# A nanobody interface with cystatin-B

Target, cystatin-B from Clupeocephala: MFYMWTESEQFGIMSMTGMSSELQDAIPEVQIICRKIRPHAEIQAGKNYYVFIAVKYKTQLVNGTNYFIKVHVGGDEYVHLRVYESLPHAGSKLELCGIQMSKTRFDPVEFF

Starting nanobody: EVQLVESGGGLVQAGGSLRLSCVASGITISDRTMAWYRQPPGNERDWVATIAREERIYADSVKGRFTVSRDNAKNTLYLQMNSLEPEDTATYYCWDVDNDIWGQGTLVTVSS

The two are predicted to dock like this:
């Protein structure tokens, strides 16, 4: 779901931070993001994960995109990542903004 | 040169089964994250299954019907598809996620 800058701003703040997607299966582009960010996630978690497989994700538009990714890390263990990707003209750079550890298959992907 | 070649697609009646193969050359698949994706006519590529180490993860739409596996001696990834439905009609691609290399795809058509 996208929110556009409206013709009237006096009804409140219509910011890009309010635009978000539904939960989706990890498309190839999200799997690639997950691959690139894995070293940063392992450093921040203090762990070497057994596997690192993106399974589900949501997005949130901000000047760029926040990806909230459910990642399977082995057995019944999951982590949720927040990854920021800058706009194309800013280089589409990736930053790991946060990690939620000790998740299960059934824990919902929430914004954080 | 790294190549992935899918085979085993074809026309099958609903309720039937097919086994897809993806033969790899130029790499050894045994320790790689490998995936199956499918592209229904006129649509985007949808995730089907991922295998990494001993972990096998499936999209909800195929759980219980499809099985991903590999034969390391033959350097081959498999997708066993049972209880096929018309919505399973697509071109199926194998993907070496670690190297970002795709096969050319094999067409599966499921008739009612």
């Amino acid at each position: 779901m996208f929110y556009m800058w409206t013709e009237s701003e006096q009804f409140g703040i219509m910011s890009m931070t309010g635009m978000s997607s539904e939960l989706q299966d990890a498309i190839p582009e999200v799997q690639i993001i997950c691959r690139k960010i894995r070293p940063h996630a392992e450093i921040q978690a203090g762990k070497n994960y057994y596997v690192f497989i993106a399974v589900k994700y949501k997005t949130q538009l901000v000047n760029g995109t926040n990806y909230f990714i459910k990642v399977h890390v082995g057995g019944d263990e999951y982590v949720h990542l927040r990854v920021y990707e800058s706009l194309p003209h800013a280089g589409s750079k990736l930053e790991l903004c946060g990690i939620q550890m000790s998740k299960t298959r059934f824990d919902p992907v929430e914004f954080f | 040169e790294v190549q992935l070649v899918e085979s085993g697609g074809g026309l099958v009646q609903a309720g039937g089964s097919l086994r897809l193969s993806c033969v790899a050359s130029g790499i050894t698949i045994s320790d790689r994250t490998m995936a199956w994706y499918r592209q229904p006519p006129g649509n985007e590529r949808d995730w089907v299954a991922t295998i990494a180490r001993e972990e096998r993860i499936y999209a909800d739409s195929v759980k219980g019907r499809f099985t991903v596996s590999r034969d390391n001696a033959k350097n081959t990834l498999y997708l066993q598809m049972n209880s096929l439905e018309p919505e399973d009609t697509a071109t199926y691609y194998c993907w070496d996620v670690d190297n970002d290399i795709w096969g050319q795809g094999t067409l599966v058509t499921v008739s009612s």

The site combines a helix (P28, Q31, I32, R35), a strand surface (I53, V55, K56, H72, G74) and loops that include Y50, V51 and G75. The nanobody's CDR2 lies against the strands and loops, while CDR3 meets the helix. Numbering is sequential along each chain, without an antibody scheme.

All structures and binding effects described here are computed rather than measured. Each step makes substitutions in the nanobody and is compared with the parent sequence, the best design up to that point.

## The binding loops

Step 1 combines R32N in CDR1 with R53G in CDR2. R32 has no steady target contact, whereas R53 lies against target Y50 and V51 and hydrogen-bonds to the Y50 backbone. Predicted binding is sharply reduced, and no reliable pose emerges. Removing the R53 side chain is a plausible cause, although this pair cannot establish it.

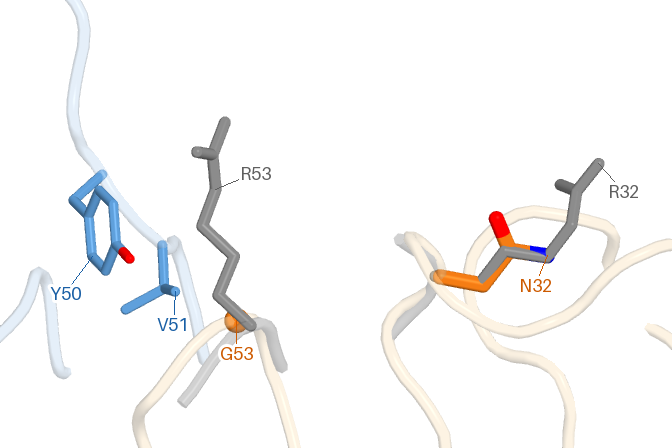
R32N and R53G laid onto the parent pose near target Y50 and V51, with old side chains gray, new ones orange and target residues blue. Here and below, any dashes link polar atoms that lie close in one sampled model; the description keeps to bonds found in a majority of the models.

Step 2 tries R53F and E55L. Beside the R53 contacts, E55 touches target V51, H72 and G74 and hydrogen-bonds to H72 and the G75 backbone. The result is greatly reduced predicted binding, with no dependable placement. Neither hydrophobic replacement can make those side-chain hydrogen bonds, which may explain the loss.

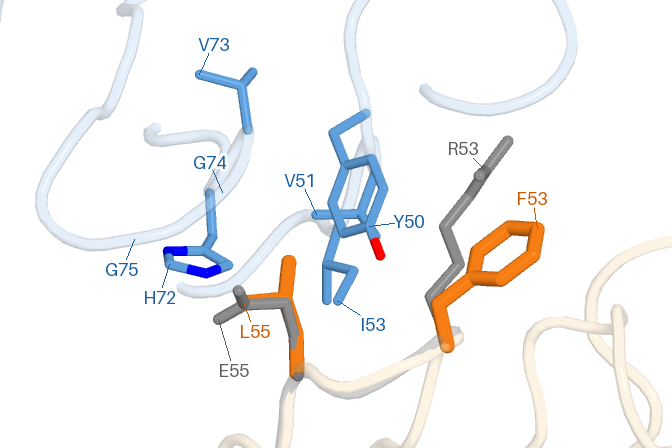
R53F and E55L laid onto the parent pose near target Y50, V51, H72 and G75.

Step 3 makes V97T and D98W in CDR3, where both original residues hydrogen-bond through their backbones to target R35. Predicted binding is much reduced and the pose is uncertain. Tryptophan's bulk or the lost negative charge could be responsible, but so could the threonine.

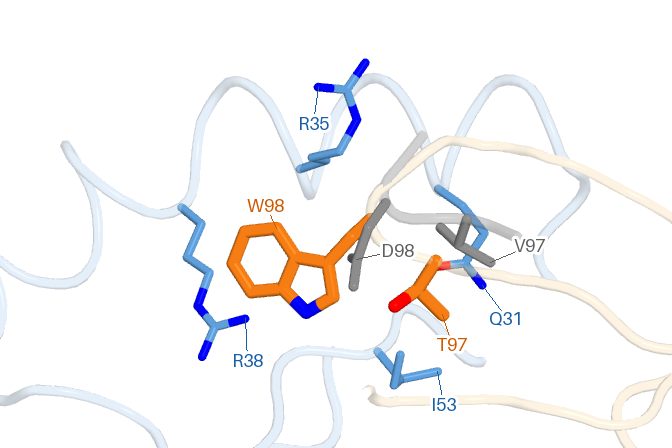
V97T and D98W with target Q31, R35, R38 and I53.

## CDR2 and the surrounding loops

Step 4, E54W, replaces a glutamate that hydrogen-bonds to target Y50. Predicted binding is strongly reduced, leaving no trustworthy pose. A large indole is probably a poor substitute for a carboxylate that accepts hydrogen bonds.

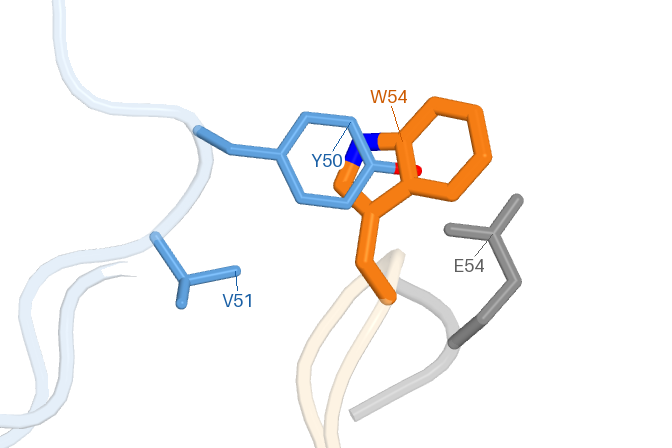
E54W laid onto the parent pose beside target Y50 and V51.

Step 5, I57F, changes a side chain resting on target H72. The model shows greatly reduced binding and cannot place the nanobody reliably. The rigid ring may be too large for this spot on the strands.

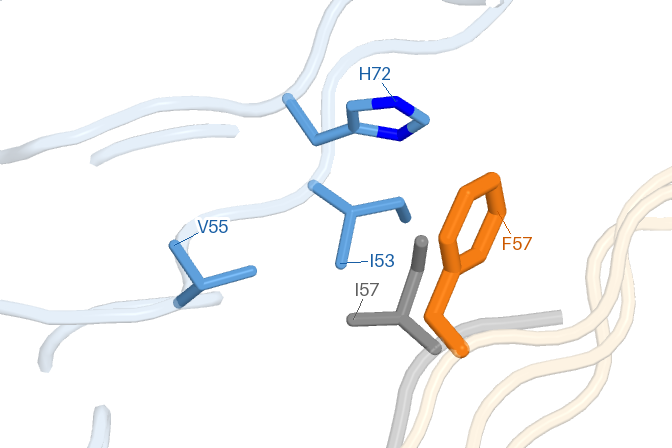
I57F with target I53, V55 and H72.

Step 6, E54D, shortens the hydrogen-bond partner of target Y50 by one methylene. Predicted binding is improved, and D54 enters the parent sequence. It keeps the hydrogen bond and also packs against Y50, although nanobody E55 loses its packing on target H72. The shorter chain probably holds the same charge in a snugger position.

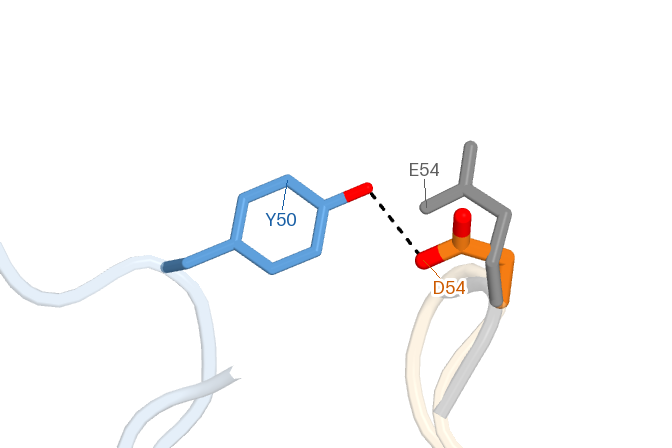
E54D beside target Y50.

Step 7 pairs I29L in CDR1 with N99T in CDR3, neither site being in steady contact with the target. Predicted binding is reduced. The new residues make no steady contact either, so the contacts leave this result unexplained.

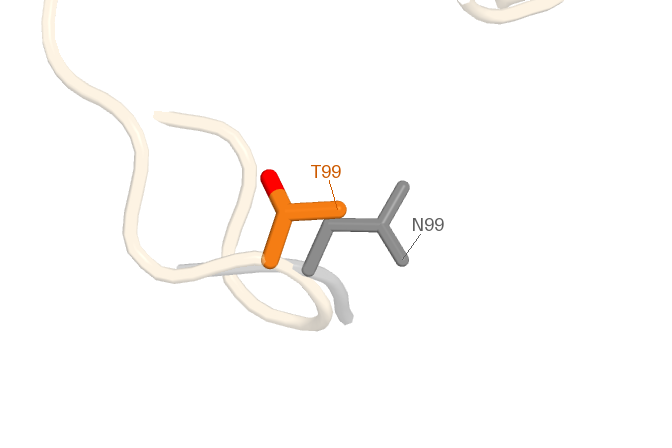
N99T, with no target residue close enough to be drawn.

Step 8, T50V, exchanges a hydroxyl for a methyl in a residue that packs on target I53. Predicted binding is markedly reduced, with no convincing pose. The two side chains are nearly the same shape, so the hydroxyl may matter, though it has no evident hydrogen bond to the target.

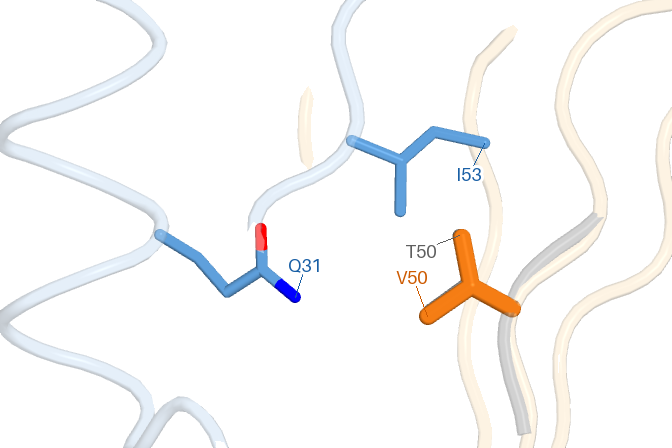
T50V laid onto the parent pose near target Q31 and I53.

Step 9, D54V, alters the aspartate that bonds to and packs on target Y50. A large reduction in predicted binding follows, and the placement is unreliable. Valine is compact but cannot accept a hydrogen bond through its side chain, suggesting that small size is insufficient.

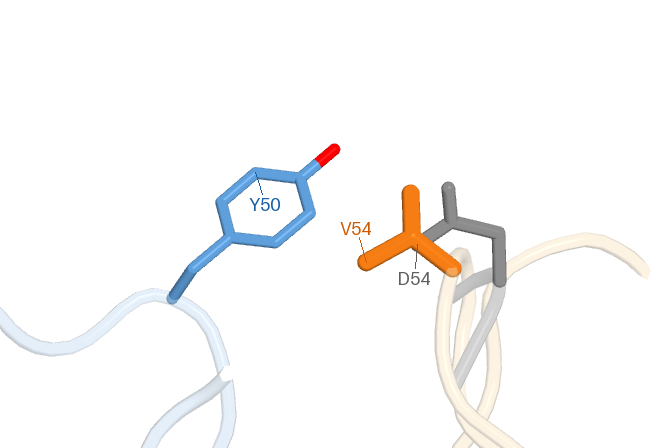
D54V beside target Y50.

Step 10 combines R56A and I57V. R56 has no steady target contact, and I57 rests on target H72. Predicted binding is improved, so both substitutions join D54 in the parent sequence. A56 makes no steady contact, while V57 touches target I53 and V55 as well as H72. The smaller residue may settle more closely onto the strands, but R56A could also contribute.

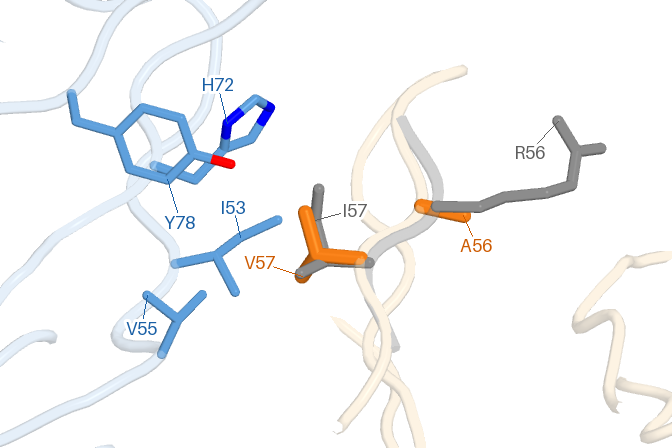
R56A and I57V with target I53, V55, H72 and Y78.

Step 11 tests R53G alone, removing the side chain that lies on target Y50 and V51. Predicted binding is severely reduced. G53 makes no steady contact, nanobody A52 leaves target V51, and D54 loses its hold on Y50. Arginine therefore seems to support its neighbours as well as making its own contacts.

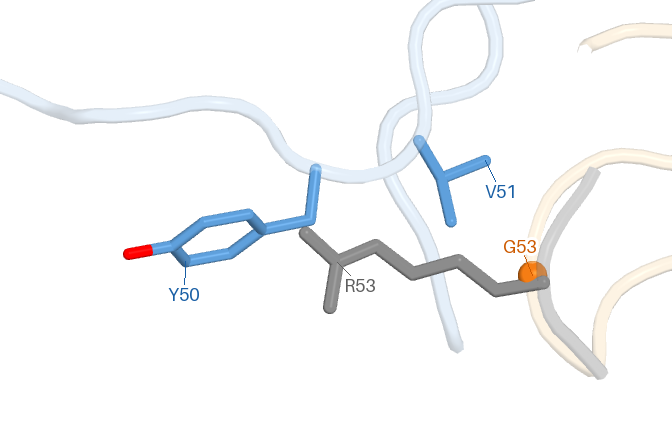
R53G with target Y50 and V51.

Step 12 makes T50Y and V57I, at positions that both touch target I53; V57 also meets V55 and H72. The pair gives much reduced predicted binding. The new tyrosine packs on target Q31 and I53 and hydrogen-bonds to Q31, but I57 misses V55. Farther away, nanobody Y37 loses target I27, and V97 loses its bond to R35. The added bulk may shift the nanobody, costing more than the new bond supplies.

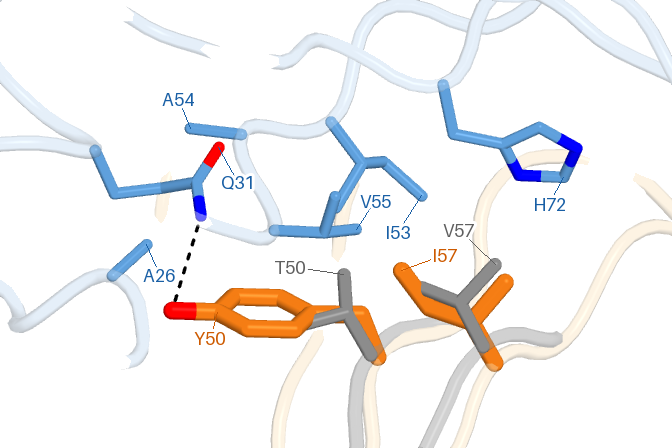
T50Y and V57I with target Q31, I53, V55 and H72.

## The helix and the Y50 loop

Step 13 introduces N99G and D100L in CDR3. Both original residues only graze target R35, and D100 also brushes I32. Predicted binding is essentially unchanged, and the parent sequence stays. G99 has no steady contact and L100 packs on I32, while V97 and D98 lose their backbone bonds to R35. The gain and losses may offset each other.

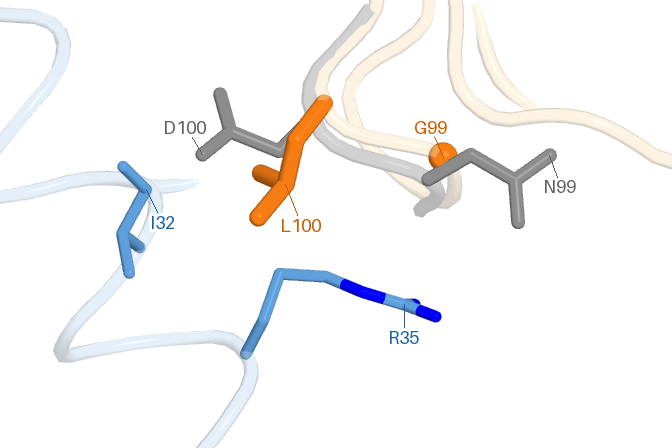
N99G and D100L with target I32 and R35.

Step 14 combines T50V, at the contact with target I53, and D54N, at the contact with target Y50. Predicted binding is heavily reduced. V50 still touches I53 and nanobody D100 gains target I32, but N54 makes no steady contact, R53 loses its bond to the Y50 backbone, and E55 no longer packs on Y50. The lost charge may matter, but T50V was already damaging alone.

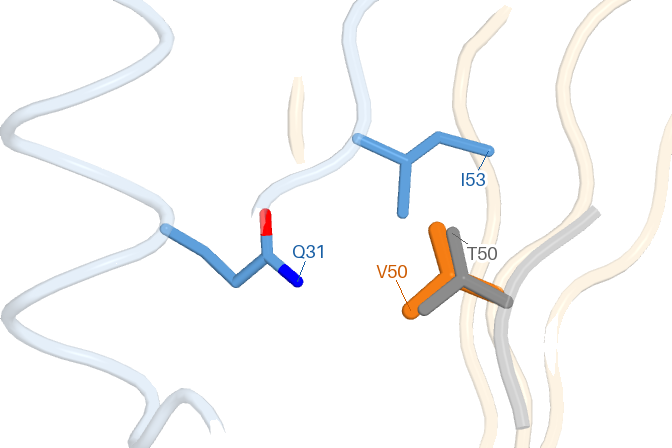
T50V with target Q31 and I53.

Step 15 pairs R53G, at target Y50 and V51, with V57I, at target I53, V55 and H72. Here predicted binding is greatly reduced. G53 has no steady contact, D54 and E55 come away from Y50, and I57 misses I53. This resembles R53G alone, so it says little about isoleucine.

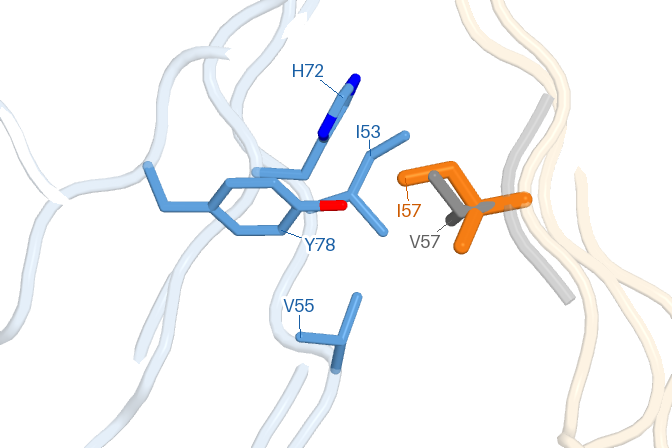
V57I with target I53, V55, H72 and Y78.

Step 16, N99D, adds negative charge to a residue that only brushes target R35. Predicted binding is about the same, and the substitution is not kept. D99 remains at the fringe, probably too loosely placed to form a useful salt bridge.

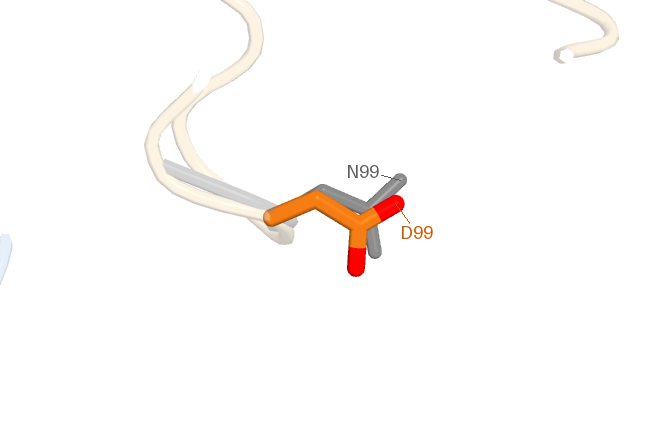
N99D, with no target residue near enough to be shown.

Step 17, D98E, lengthens a residue whose backbone bonds to target R35. The model leaves binding effectively unchanged, and D98 is retained. E98 makes the same bond, as expected for a contact that does not use the side chain.

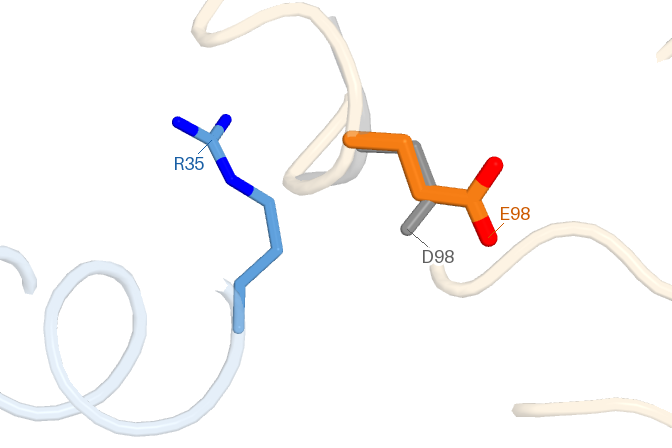
D98E beside target R35.

## The surface around H72

Step 18, E55H, replaces the glutamate that packs on target Y50, V51 and G74 and hydrogen-bonds to H72 and the G75 backbone. Predicted binding is reduced. H55 keeps the packing and the G75 bond, but touches H72 without bonding to it. A carboxylate appears better able to serve both partners.

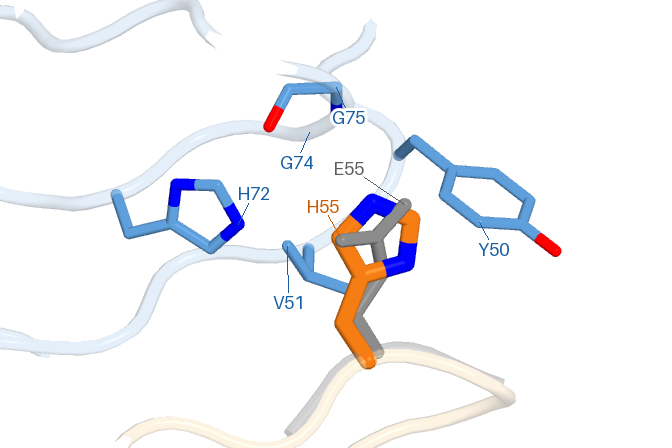
E55H with target Y50, V51, H72, G74 and G75.

Step 19 joins T50V, against target I53, with E55D, which shortens the side chain bridging target H72 and G75. Predicted binding is sharply reduced. V50 keeps its contact and nanobody D100 gains target I32, but D55 only skims its surroundings, and R53 and D54 lose their bonds to target Y50. Aspartate may be too short, although T50V could account for the reduction by itself.

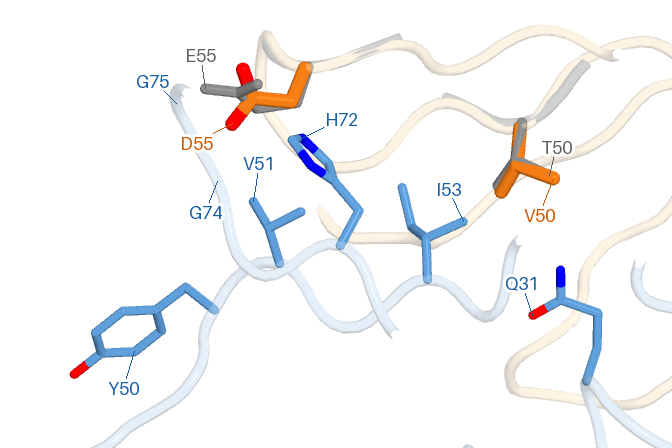
T50V and E55D with target I53, V51, H72 and G75.

## The whole interface

The best design carries E54D, R56A and I57V. Its modelled interface is confident, and its predicted binding is greatly improved over the start.

Final nanobody: EVQLVESGGGLVQAGGSLRLSCVASGITISDRTMAWYRQPPGNERDWVATIARDEAVYADSVKGRFTVSRDNAKNTLYLQMNSLEPEDTATYYCWDVDNDIWGQGTLVTVSS

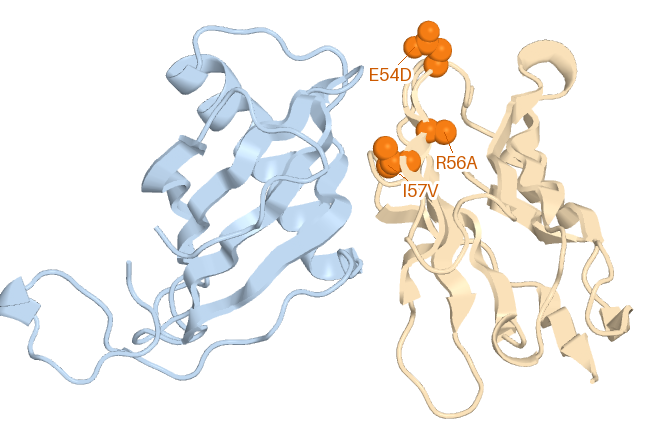
The final complex, with the target pale blue, the nanobody pale orange and the side chains that differ from the start as orange spheres.

The predictions favor a closely fitted, polar CDR2 around target Y50, V51, H72 and G75: arginine at nanobody position 53, a short carboxylate at 54 and glutamate at 55. Against the strands, they favor threonine at 50 and a small aliphatic residue at 57, where valine was gained together with A56.

Nanobody Y37, W47, W95 and W102 provide aromatic packing, and D60 forms a salt bridge with target K56, though none was varied. The CDR3 edge near target R35 tolerates some changes at positions 98 to 100 without a predicted gain. The substitutions to avoid are glycine at 53, hydrophobic residues at 54, histidine at 55, valine at 50 and phenylalanine at 57.